# Shaping a nanobody against an actinomycete carrier domain

A serine set between an aspartate and a leucine is the most distinctive residue of this site. The target is a carrier domain-containing protein from Actinomycetes, and the binder is a nanobody. Every structure and binding effect described here comes from computation, with nothing measured.

Target sequence: MGEDEAVALVTTLICRFRKVEASQVPPDADLADTLGFDSLDAAEILAAVHKETGREVEVCSMADLSTVAGIARHLVAAGAGS

Starting nanobody: QVQLQESGGGLVQPGGSLRLSCAASGSISRIYIMGWYRQVPGKERELVATIDEGGTTEFADSARGRFTISRGNAKNTVYLQMNNLKPEDTAVYYCWSFALSGGLSITWGQGTQVTVSS

Backbone model:
């Protein structure tokens, strides 16, 4: 899975979850600031990603999950490192 | 499957303290995050505090400075120490976990009532 593909998947899941448009979820925007995300929201997205892809994303630090780009980076790493 | 058991809720006067506990059990490979949400009847659940595997914490603004979250020695138990409680803290407090148990999933406890009233 490429980085652009991972960003698109994470964006799609967030938009579905929060009923917002993709334009409201820029990849580098802080999700807590823009959508009120917390660690539960991030965990829900990661669980959904796992269900969709079979990829098990390791959570080393909650700070790394603050943006779509950050979550996507961990998703790419999970596939590459397994 | 992960199961969560909460305890420690109750009635306390304003300014008082309570300590909530949540124990995870079942077929658990790894627990990444544990934490607490709370819900006032008629409102949506809101974050209280979380703690990850490395000990990094997250707090709602309303809890910051008054509440402390920690994990037990076995790391399958989470504690919420609530100090200087206010009537606004009255809610059902739900434990949750993000864990690997056959698959990656989120589990919720049944909730424990906290009431702060004179």
């Amino acid at each position: 899975m490429g980085e652009d593909e991972a960003v698109a998947l994470v964006t799609t899941l967030i938009c579905r979850f929060r009923k917002v448009e993709a334009s409201q979820v820029p990849p580098d925007a802080d999700l807590a600031d823009t959508l009120g995300f917390d660690s539960l929201d991030a965990a829900e997205i990661l669980a959904a990603v796992h269900k969709e892809t079979g990829r098990e994303v390791e959570v080393c630090s909650m700070a790394d999950l603050s943006t779509v780009a950050g979550i996507a980076r961990h998703l790419v790493a999970a596939g590459a490192g397994s | 499957q992960v199961q969560l058991q909460e305890s420690g809720g109750g009635l306390v006067q304003p300014g008082g303290s309570l300590r909530l506990s949540c124990a995870a059990s079942g077929s658990i490979s790894r627990i990444y995050i544990m934490g607490w949400y709370r819900q006032v009847p008629g409102k949506e659940r809101e974050l209280v505090a979380t703690i990850d595997e490395g000990g990094t914490t997250e707090f709602a603004d309303s809890a910051r400075g008054r509440f402390t979250i920690s994990r037990g020695n076995a790391k399958n138990t989470v504690y919420l120490q609530m100090n200087n409680l206010k009537p606004e803290d009255t809610a059902v407090y739900y434990c949750w976990s993000f864990a690997l148990s056959g698959g990656l999933s989120i589990t919720w406890g049944q909730g424990t009532q906290v009431t702060v009233s004179s």

Numbering runs sequentially along each chain, without an antibody scheme. Swaps always belong to the binder, whose variable loops are CDR1, CDR2 and CDR3. Each design is built on and compared with the reference, the best so far, and its swaps carry forward only if it becomes the new reference.

## Design 1

For binding to the target, is the L100S/G103R variant an upgrade or a downgrade?

Prediction: A downgrade. In the reference's CDR3, Leu100 rests against target Glu56 and Gly103 grazes target His50. The variant has no reliable placement, so its contacts cannot explain the loss.

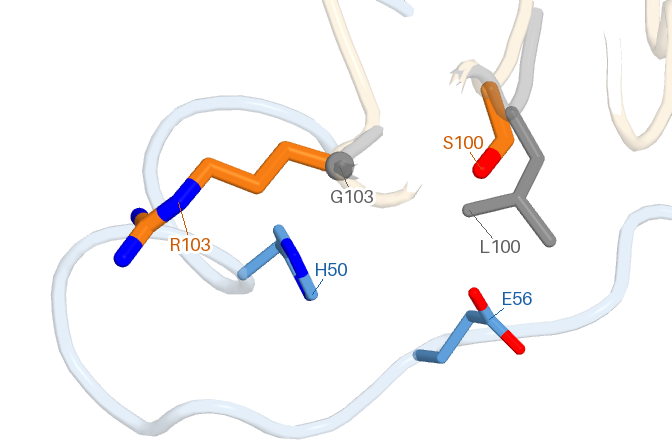
L100S/G103R overlaid on the reference pose near target His50 and Glu56, with old side chains gray, new ones orange and target residues blue. These views use one predicted model apiece and draw its polar contacts as dashes; some don't hold up in repeat predictions, and the text doesn't count them.

## Design 2

Which direction does binding move with Y32P/I33M/D52E/S105R?

Prediction: Sharply downward. Binder Tyr32 (CDR1) normally meets target Val59, binder Ile33 and Asp52 (CDR2) meet target Met62, and binder Ser105 has no steady partner. No dependable pose emerges. Proline may distort CDR1, but four swaps obscure the cause.

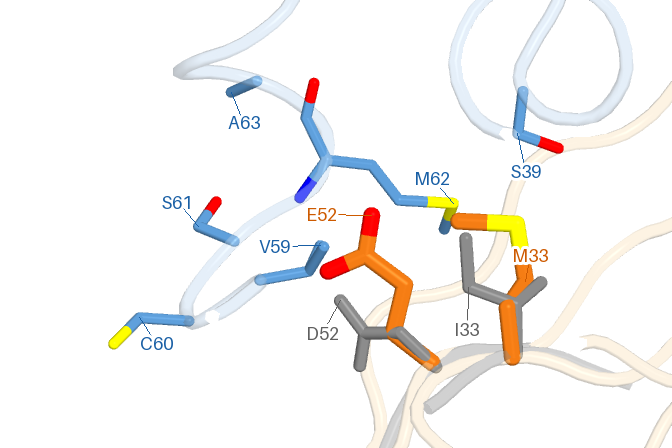
I33M and D52E overlaid on the reference pose near target Ser39 and Met62.

## Design 3

Would F98I/L104W strengthen how the binder grips the target?

Prediction: No, it greatly weakens the grip. In CDR3, Phe98 covers the target's helical Ala43, Leu46 and Ala47, while Leu104 meets target His50. The variant's position is uncertain. Both swaps stay hydrophobic, so shape may be the trouble.

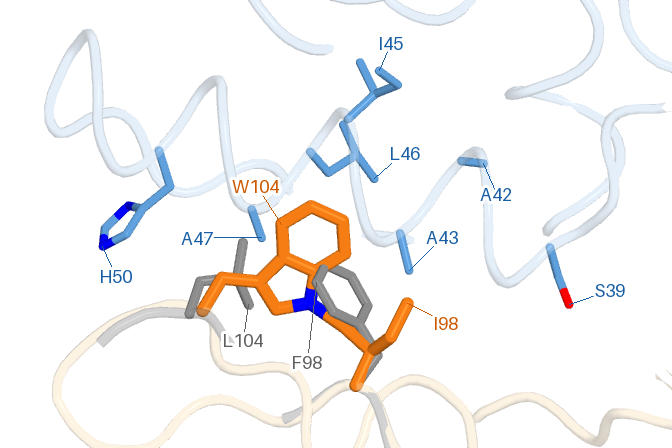
F98I/L104W overlaid on the reference pose near target Ala43, Leu46 and His50.

## Design 4

After F98I/G103L, does the binder bind the target more or less avidly?

Prediction: Far less avidly, it seems, with no trustworthy pose. Isoleucine branches close to the backbone and may cover the target helix poorly, though replacing flexible binder Gly103 could also hurt.

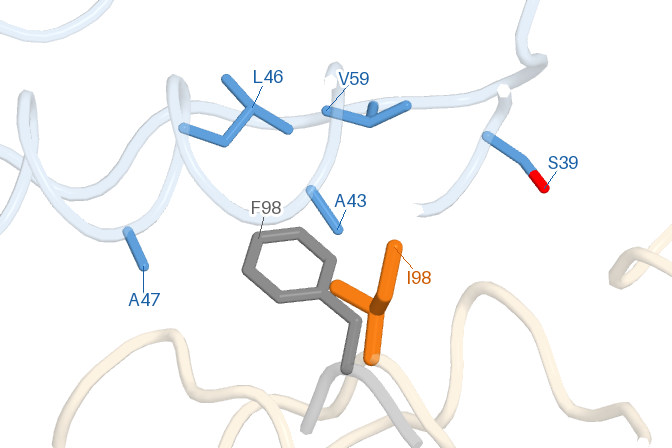
F98I beside target Ala43, Leu46 and Ala47.

## Design 5

What does D52E/I106Y do to the strength of the complex?

Prediction: Weakens it greatly, leaving the pose unresolved. Ile106 in CDR3 ordinarily nestles against target Leu40, Ala43 and Glu44. Tyrosine may crowd that spot, or the longer acid may fit badly beside target Met62.

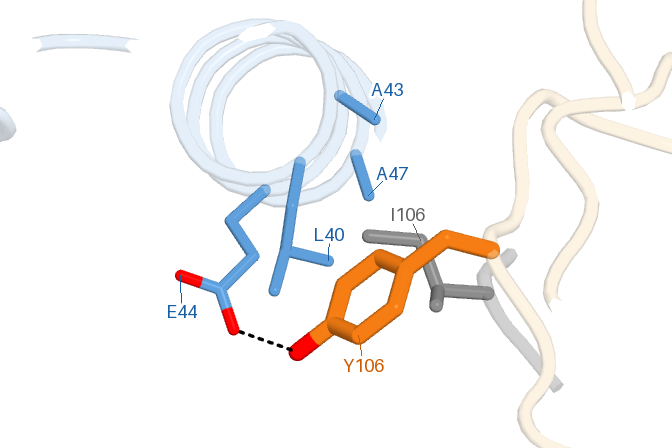
I106Y beside target Leu40, Ala43 and Glu44.

## Design 6

Is I106R an upgrade or a downgrade for binding?

Prediction: A large downgrade, without a credible pose. Arginine could in principle pair with target Glu44, but this lone swap suggests that isoleucine's compact, nonpolar fit against target Leu40 and Ala43 matters more.

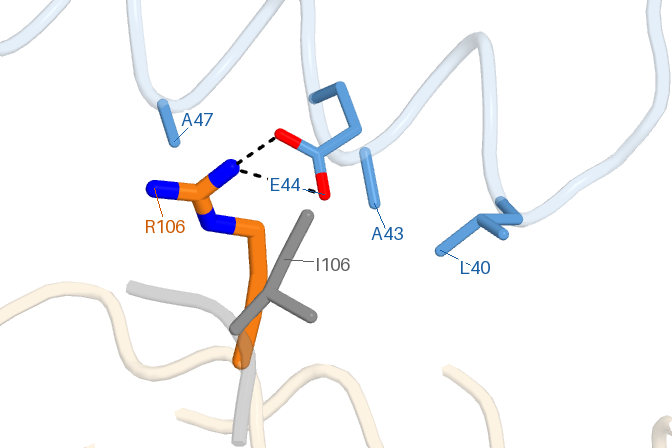
I106R beside target Leu40, Ala43 and Glu44.

## Design 7

Which way does binding move with D52W/L100S?

Prediction: Upward, making this the reference. Where binder Asp52 met only target Met62, tryptophan spans the target's Val59 to Met62 stretch, reaches Leu65 and hydrogen-bonds to Ser39. A broad ring with an NH donor suits this mixed surface. Binder Ser100 and Tyr32 also gain hydrogen bonds to target Glu56, so either swap may contribute.

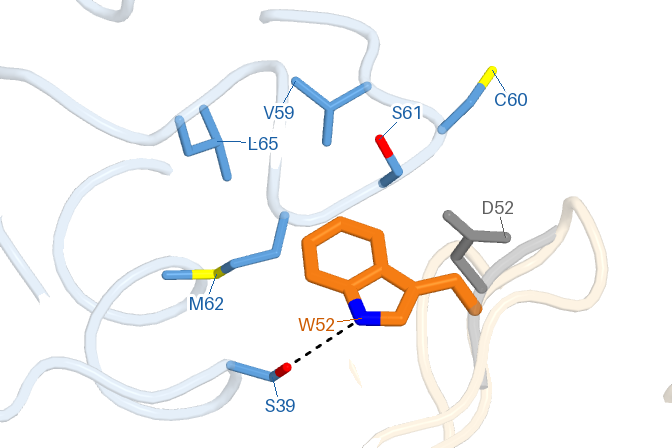
D52W beside target Ser39, Met62 and Leu65.

## Design 8

Would R30N/Y32M/I33L/F98L tighten the binder's grip?

Prediction: No, it loosens it. CDR1 gives up Arg30's salt bridge to target Glu58 and Tyr32's hydrogen bond to target Glu56, plausibly the main cost. Binder Leu33 stays marginal, while Leu98 keeps target Ala43 and Leu46 but misses Ala47.

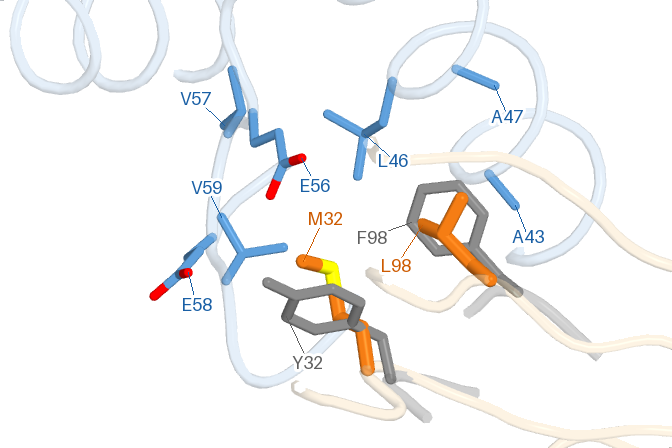
F98L and Y32M near target Leu46, Glu56 and Val59.

## Design 9

After W52D/E58D, does the binder bind more or less avidly?

Prediction: Less avidly, it seems. Binder Asp52 hydrogen-bonds to the backbone of target Met62 but lacks tryptophan's broad coverage. Shortening the binder's Glu58, also in CDR2, removes its hydrogen bond to target Ser39. Both positions appear to need reach.

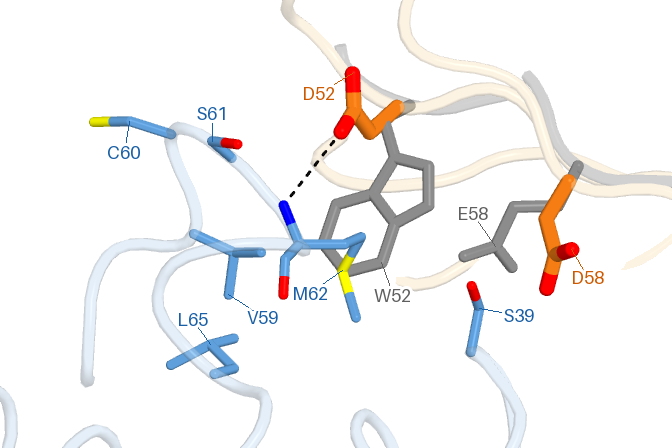
W52D/E58D near target Ser39, Met62 and Leu65.

## Design 10

What does T50R/I106L do to the strength of the complex?

Prediction: Weakens it severely, and no convincing pose remains. Arginine replaces the small CDR2 threonine that hydrogen-bonds to target Ser39 and may not fit. Leucine shifts the branch point facing target Leu40. Neither effect is isolated.

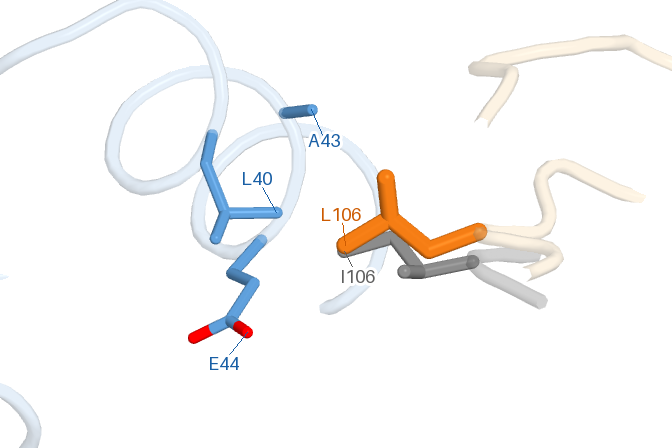
I106L beside target Leu40, Ala43 and Glu44.

## Design 11

For binding, is Y32H/W52E an upgrade or a downgrade?

Prediction: A downgrade. Binder His32 meets target Val59 instead of bonding to Glu56. Binder Glu52 holds only target Met62, and both it and binder Thr50 lose the hydrogen bonds to target Ser39. Again, an acid seems a poor substitute for tryptophan.

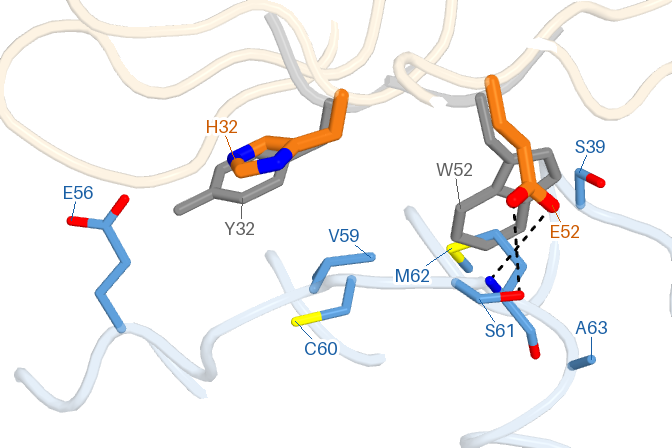
Y32H/W52E near target Ser39, Glu56 and Met62.

## Design 12

Which direction does binding move with W96M?

Prediction: Upward, and the reference now carries Met96. Trp96, at the base of CDR3, touched target Ser39, Leu40 and Ala43, whereas methionine has no steady contact. Removing bulk may let the partners settle: binder Tyr37 and Gly54 gain hydrogen bonds to the backbones of target Leu40 and Cys60, respectively.

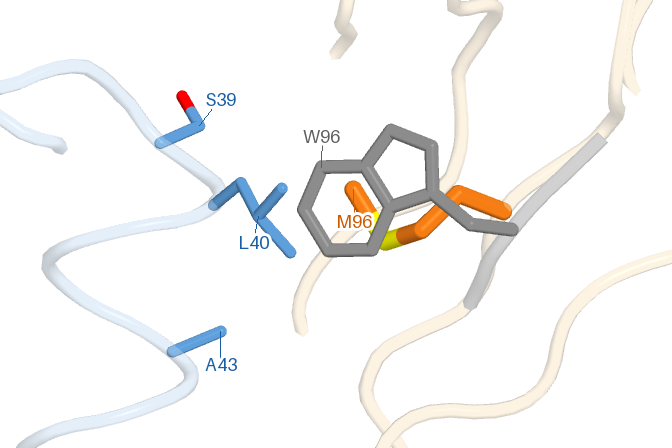
W96M beside target Ser39, Leu40 and Ala43.

## Design 13

Would T50I/S100L strengthen the grip?

Prediction: No, it weakens it. Losing two hydroxyls removes hydrogen bonds to target Ser39 and Glu56, and binder Tyr32 also releases the latter. New bonds from binder Arg30 and Tyr37 to those targeted residues apparently fail to compensate.

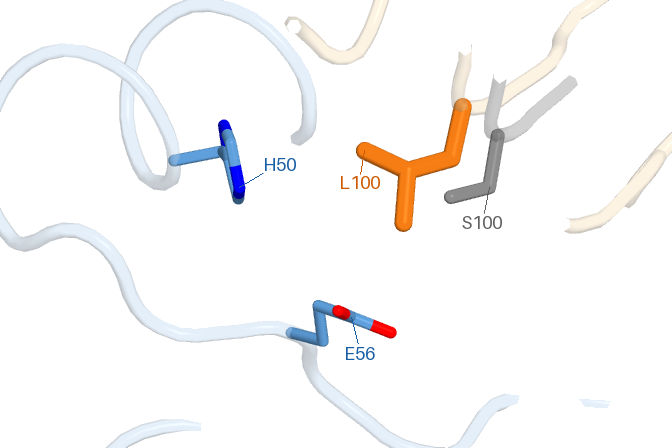
S100L near target His50 and Glu56.

## Design 14

After T56L/F98Y, is binding more or less avid?

Prediction: Far less avid, it seems. Binder Leu56 (CDR2) still meets target Ser61 and binder Tyr98 keeps phenylalanine's partners, though the backbone bond to target Cys60 disappears. Contacts hardly explain so large a drop; tyrosine's hydroxyl may sit badly on the nonpolar helix face.

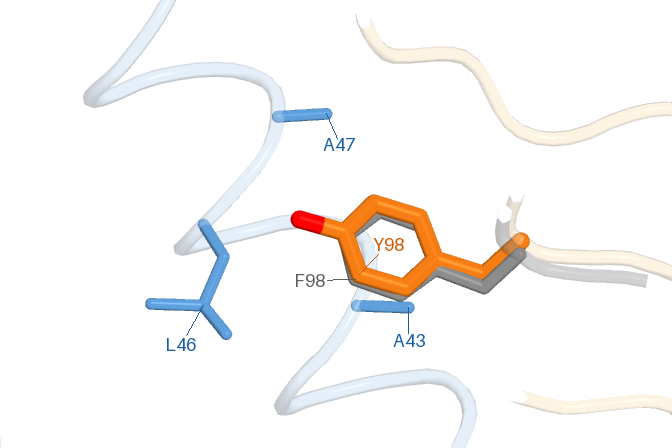
F98Y beside target Ala43, Leu46 and Ala47.

## Design 15

What does G54D/T57P/F98L/G103E do to the complex?

Prediction: Strengthens it, and all four swaps enter the reference. Binder Asp54 keeps the backbone bond to target Cys60 and adds packing, while binder Glu53 forms another backbone bond there. Binder Leu98 gives up target Ala47, Glu103 only brushes target His50, and Pro57 has no steady partner. A better seated CDR2 is plausible, but no swap earns individual credit.

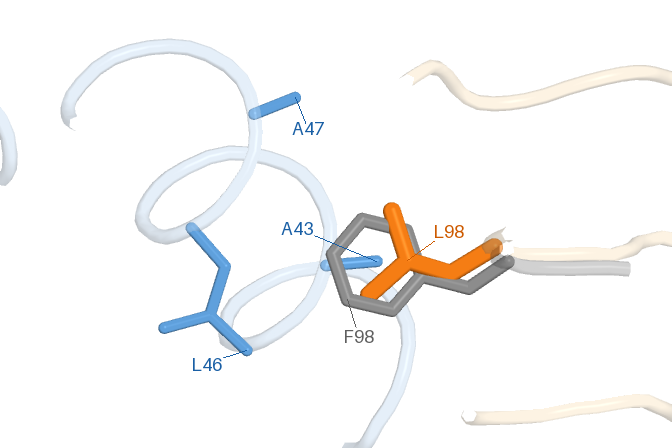
F98L beside target Ala43, Leu46 and Ala47.

## Design 16

Is Y32N/L104W an upgrade or a downgrade for binding?

Prediction: A steep downgrade. Binder Asn32 bonds to the backbone of target Val59, and target Glu56 loses its hydrogen bonds from binder positions 32 and 100. Binder Trp104 meets target His50 and Glu56 but abandons Leu46 and Ala47, perhaps being too bulky for leucine's place.

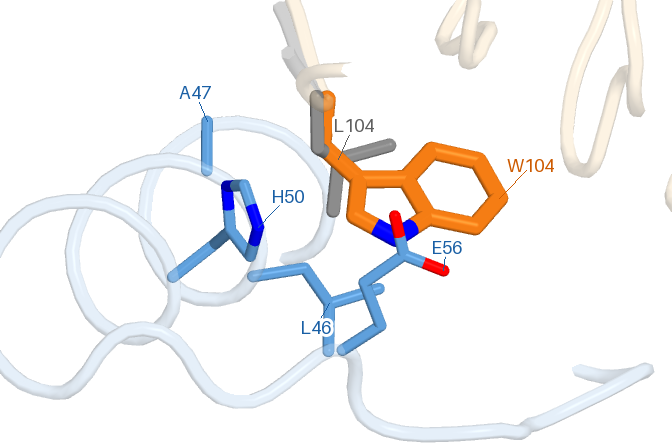
L104W beside target Leu46, Ala47, His50 and Glu56.

## Design 17

Which way does binding move with I33V?

Prediction: Nowhere; it stays about flat, and the reference stands. The shorter CDR1 side chain leaves target Ala43 and only skims Ser39, suggesting that isoleucine's packing there is worth little.

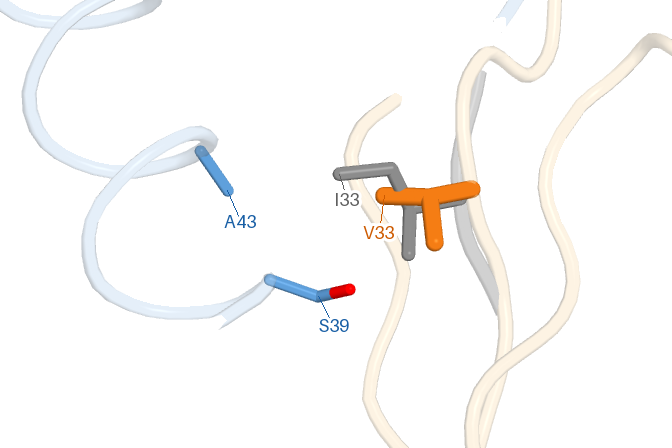
I33V beside target Ser39 and Ala43.

## Design 18

Would W52D/E53I/D54R/E58D strengthen the binder's hold?

Prediction: No, it weakens it drastically. Binder Asp52 retreats to target Met62, Ile53 loses a backbone bond to target Cys60, and Asp58 keeps just one bond to target Ser39. Binder Arg54 adds contact with target Ser61, apparently too little to offset the thinner CDR2 interface.

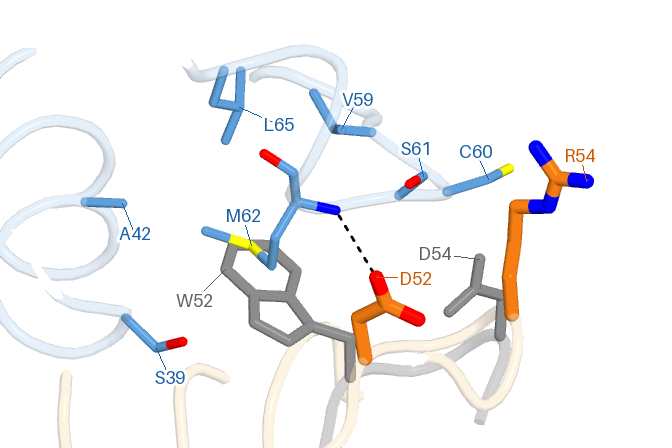
W52D and D54R near target Ser39, Cys60 and Met62.

## Design 19

After I33V/T56I, does the binder bind more or less avidly?

Prediction: More avidly, it seems, and both swaps are kept. Binder Val33 again skims target Ser39, Ile56 loses threonine's faint touch on target Ser61, and binder Asp54 gains a hydrogen bond to Ser61. Since I33V alone was neutral, T56I probably helps, perhaps indirectly by adjusting CDR2.

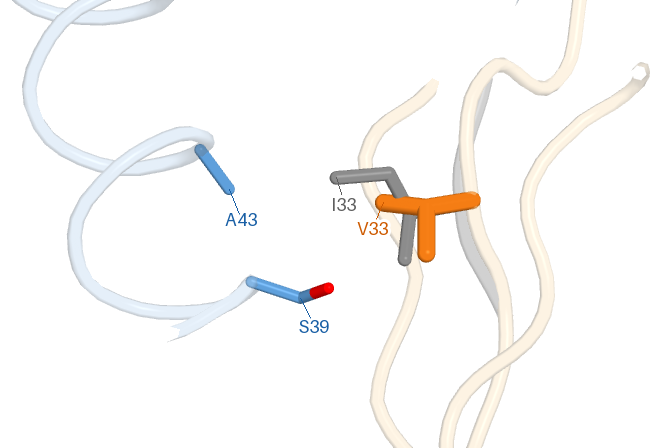
I33V beside target Ser39 and Ala43.

## What this target wants from a binder

Design 19 is the best overall, with a confidently modelled interface and far better predicted binding than the start. It carries I33V/D52W/G54D/T56I/T57P/W96M/F98L/L100S/G103E.

Final sequence: QVQLQESGGGLVQPGGSLRLSCAASGSISRIYVMGWYRQVPGKERELVATIWEDGIPEFADSARGRFTISRGNAKNTVYLQMNNLKPEDTAVYYCMSLASSGELSITWGQGTQVTVSS

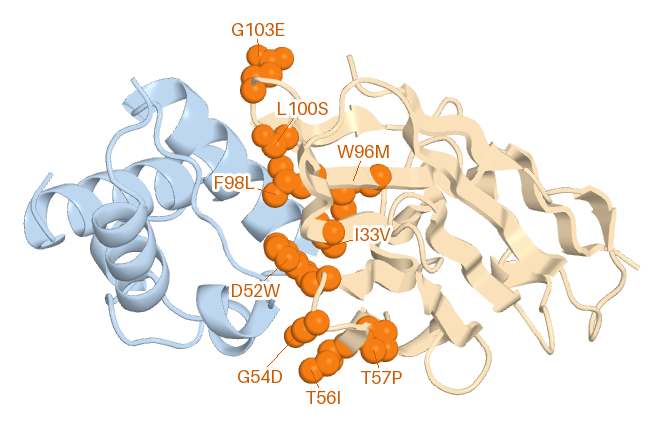
The final complex, with the target pale blue, the binder pale orange and side chains that differ from the start as orange spheres.

The predictions favor surrounding target Ser39 with hydrogen-bonding partners: binder Thr50, Trp52 and Glu58. The tryptophan also covers target Met62 and Leu65, while binder positions 53 and 54 pair with the backbone of target Cys60.

Along the target helix from Leu40 to His50, they favor well-fitted hydrophobic side chains: binder Leu98, Leu104 and Ile106, supported by framework Tyr37 and Trp108. At binder position 96, methionine does better than tryptophan. The target's acidic Glu56 and Glu58 suit donors and a positive charge, supplied by binder Tyr32, Ser100 and Arg30.

The predictions argue against arginine at binder position 106. From combined swaps, and so less certainly, they also discourage acids at 52, shortening 58, replacing the hydroxyl residues at 32 and 50, isoleucine or tyrosine at 98, and tryptophan at 104.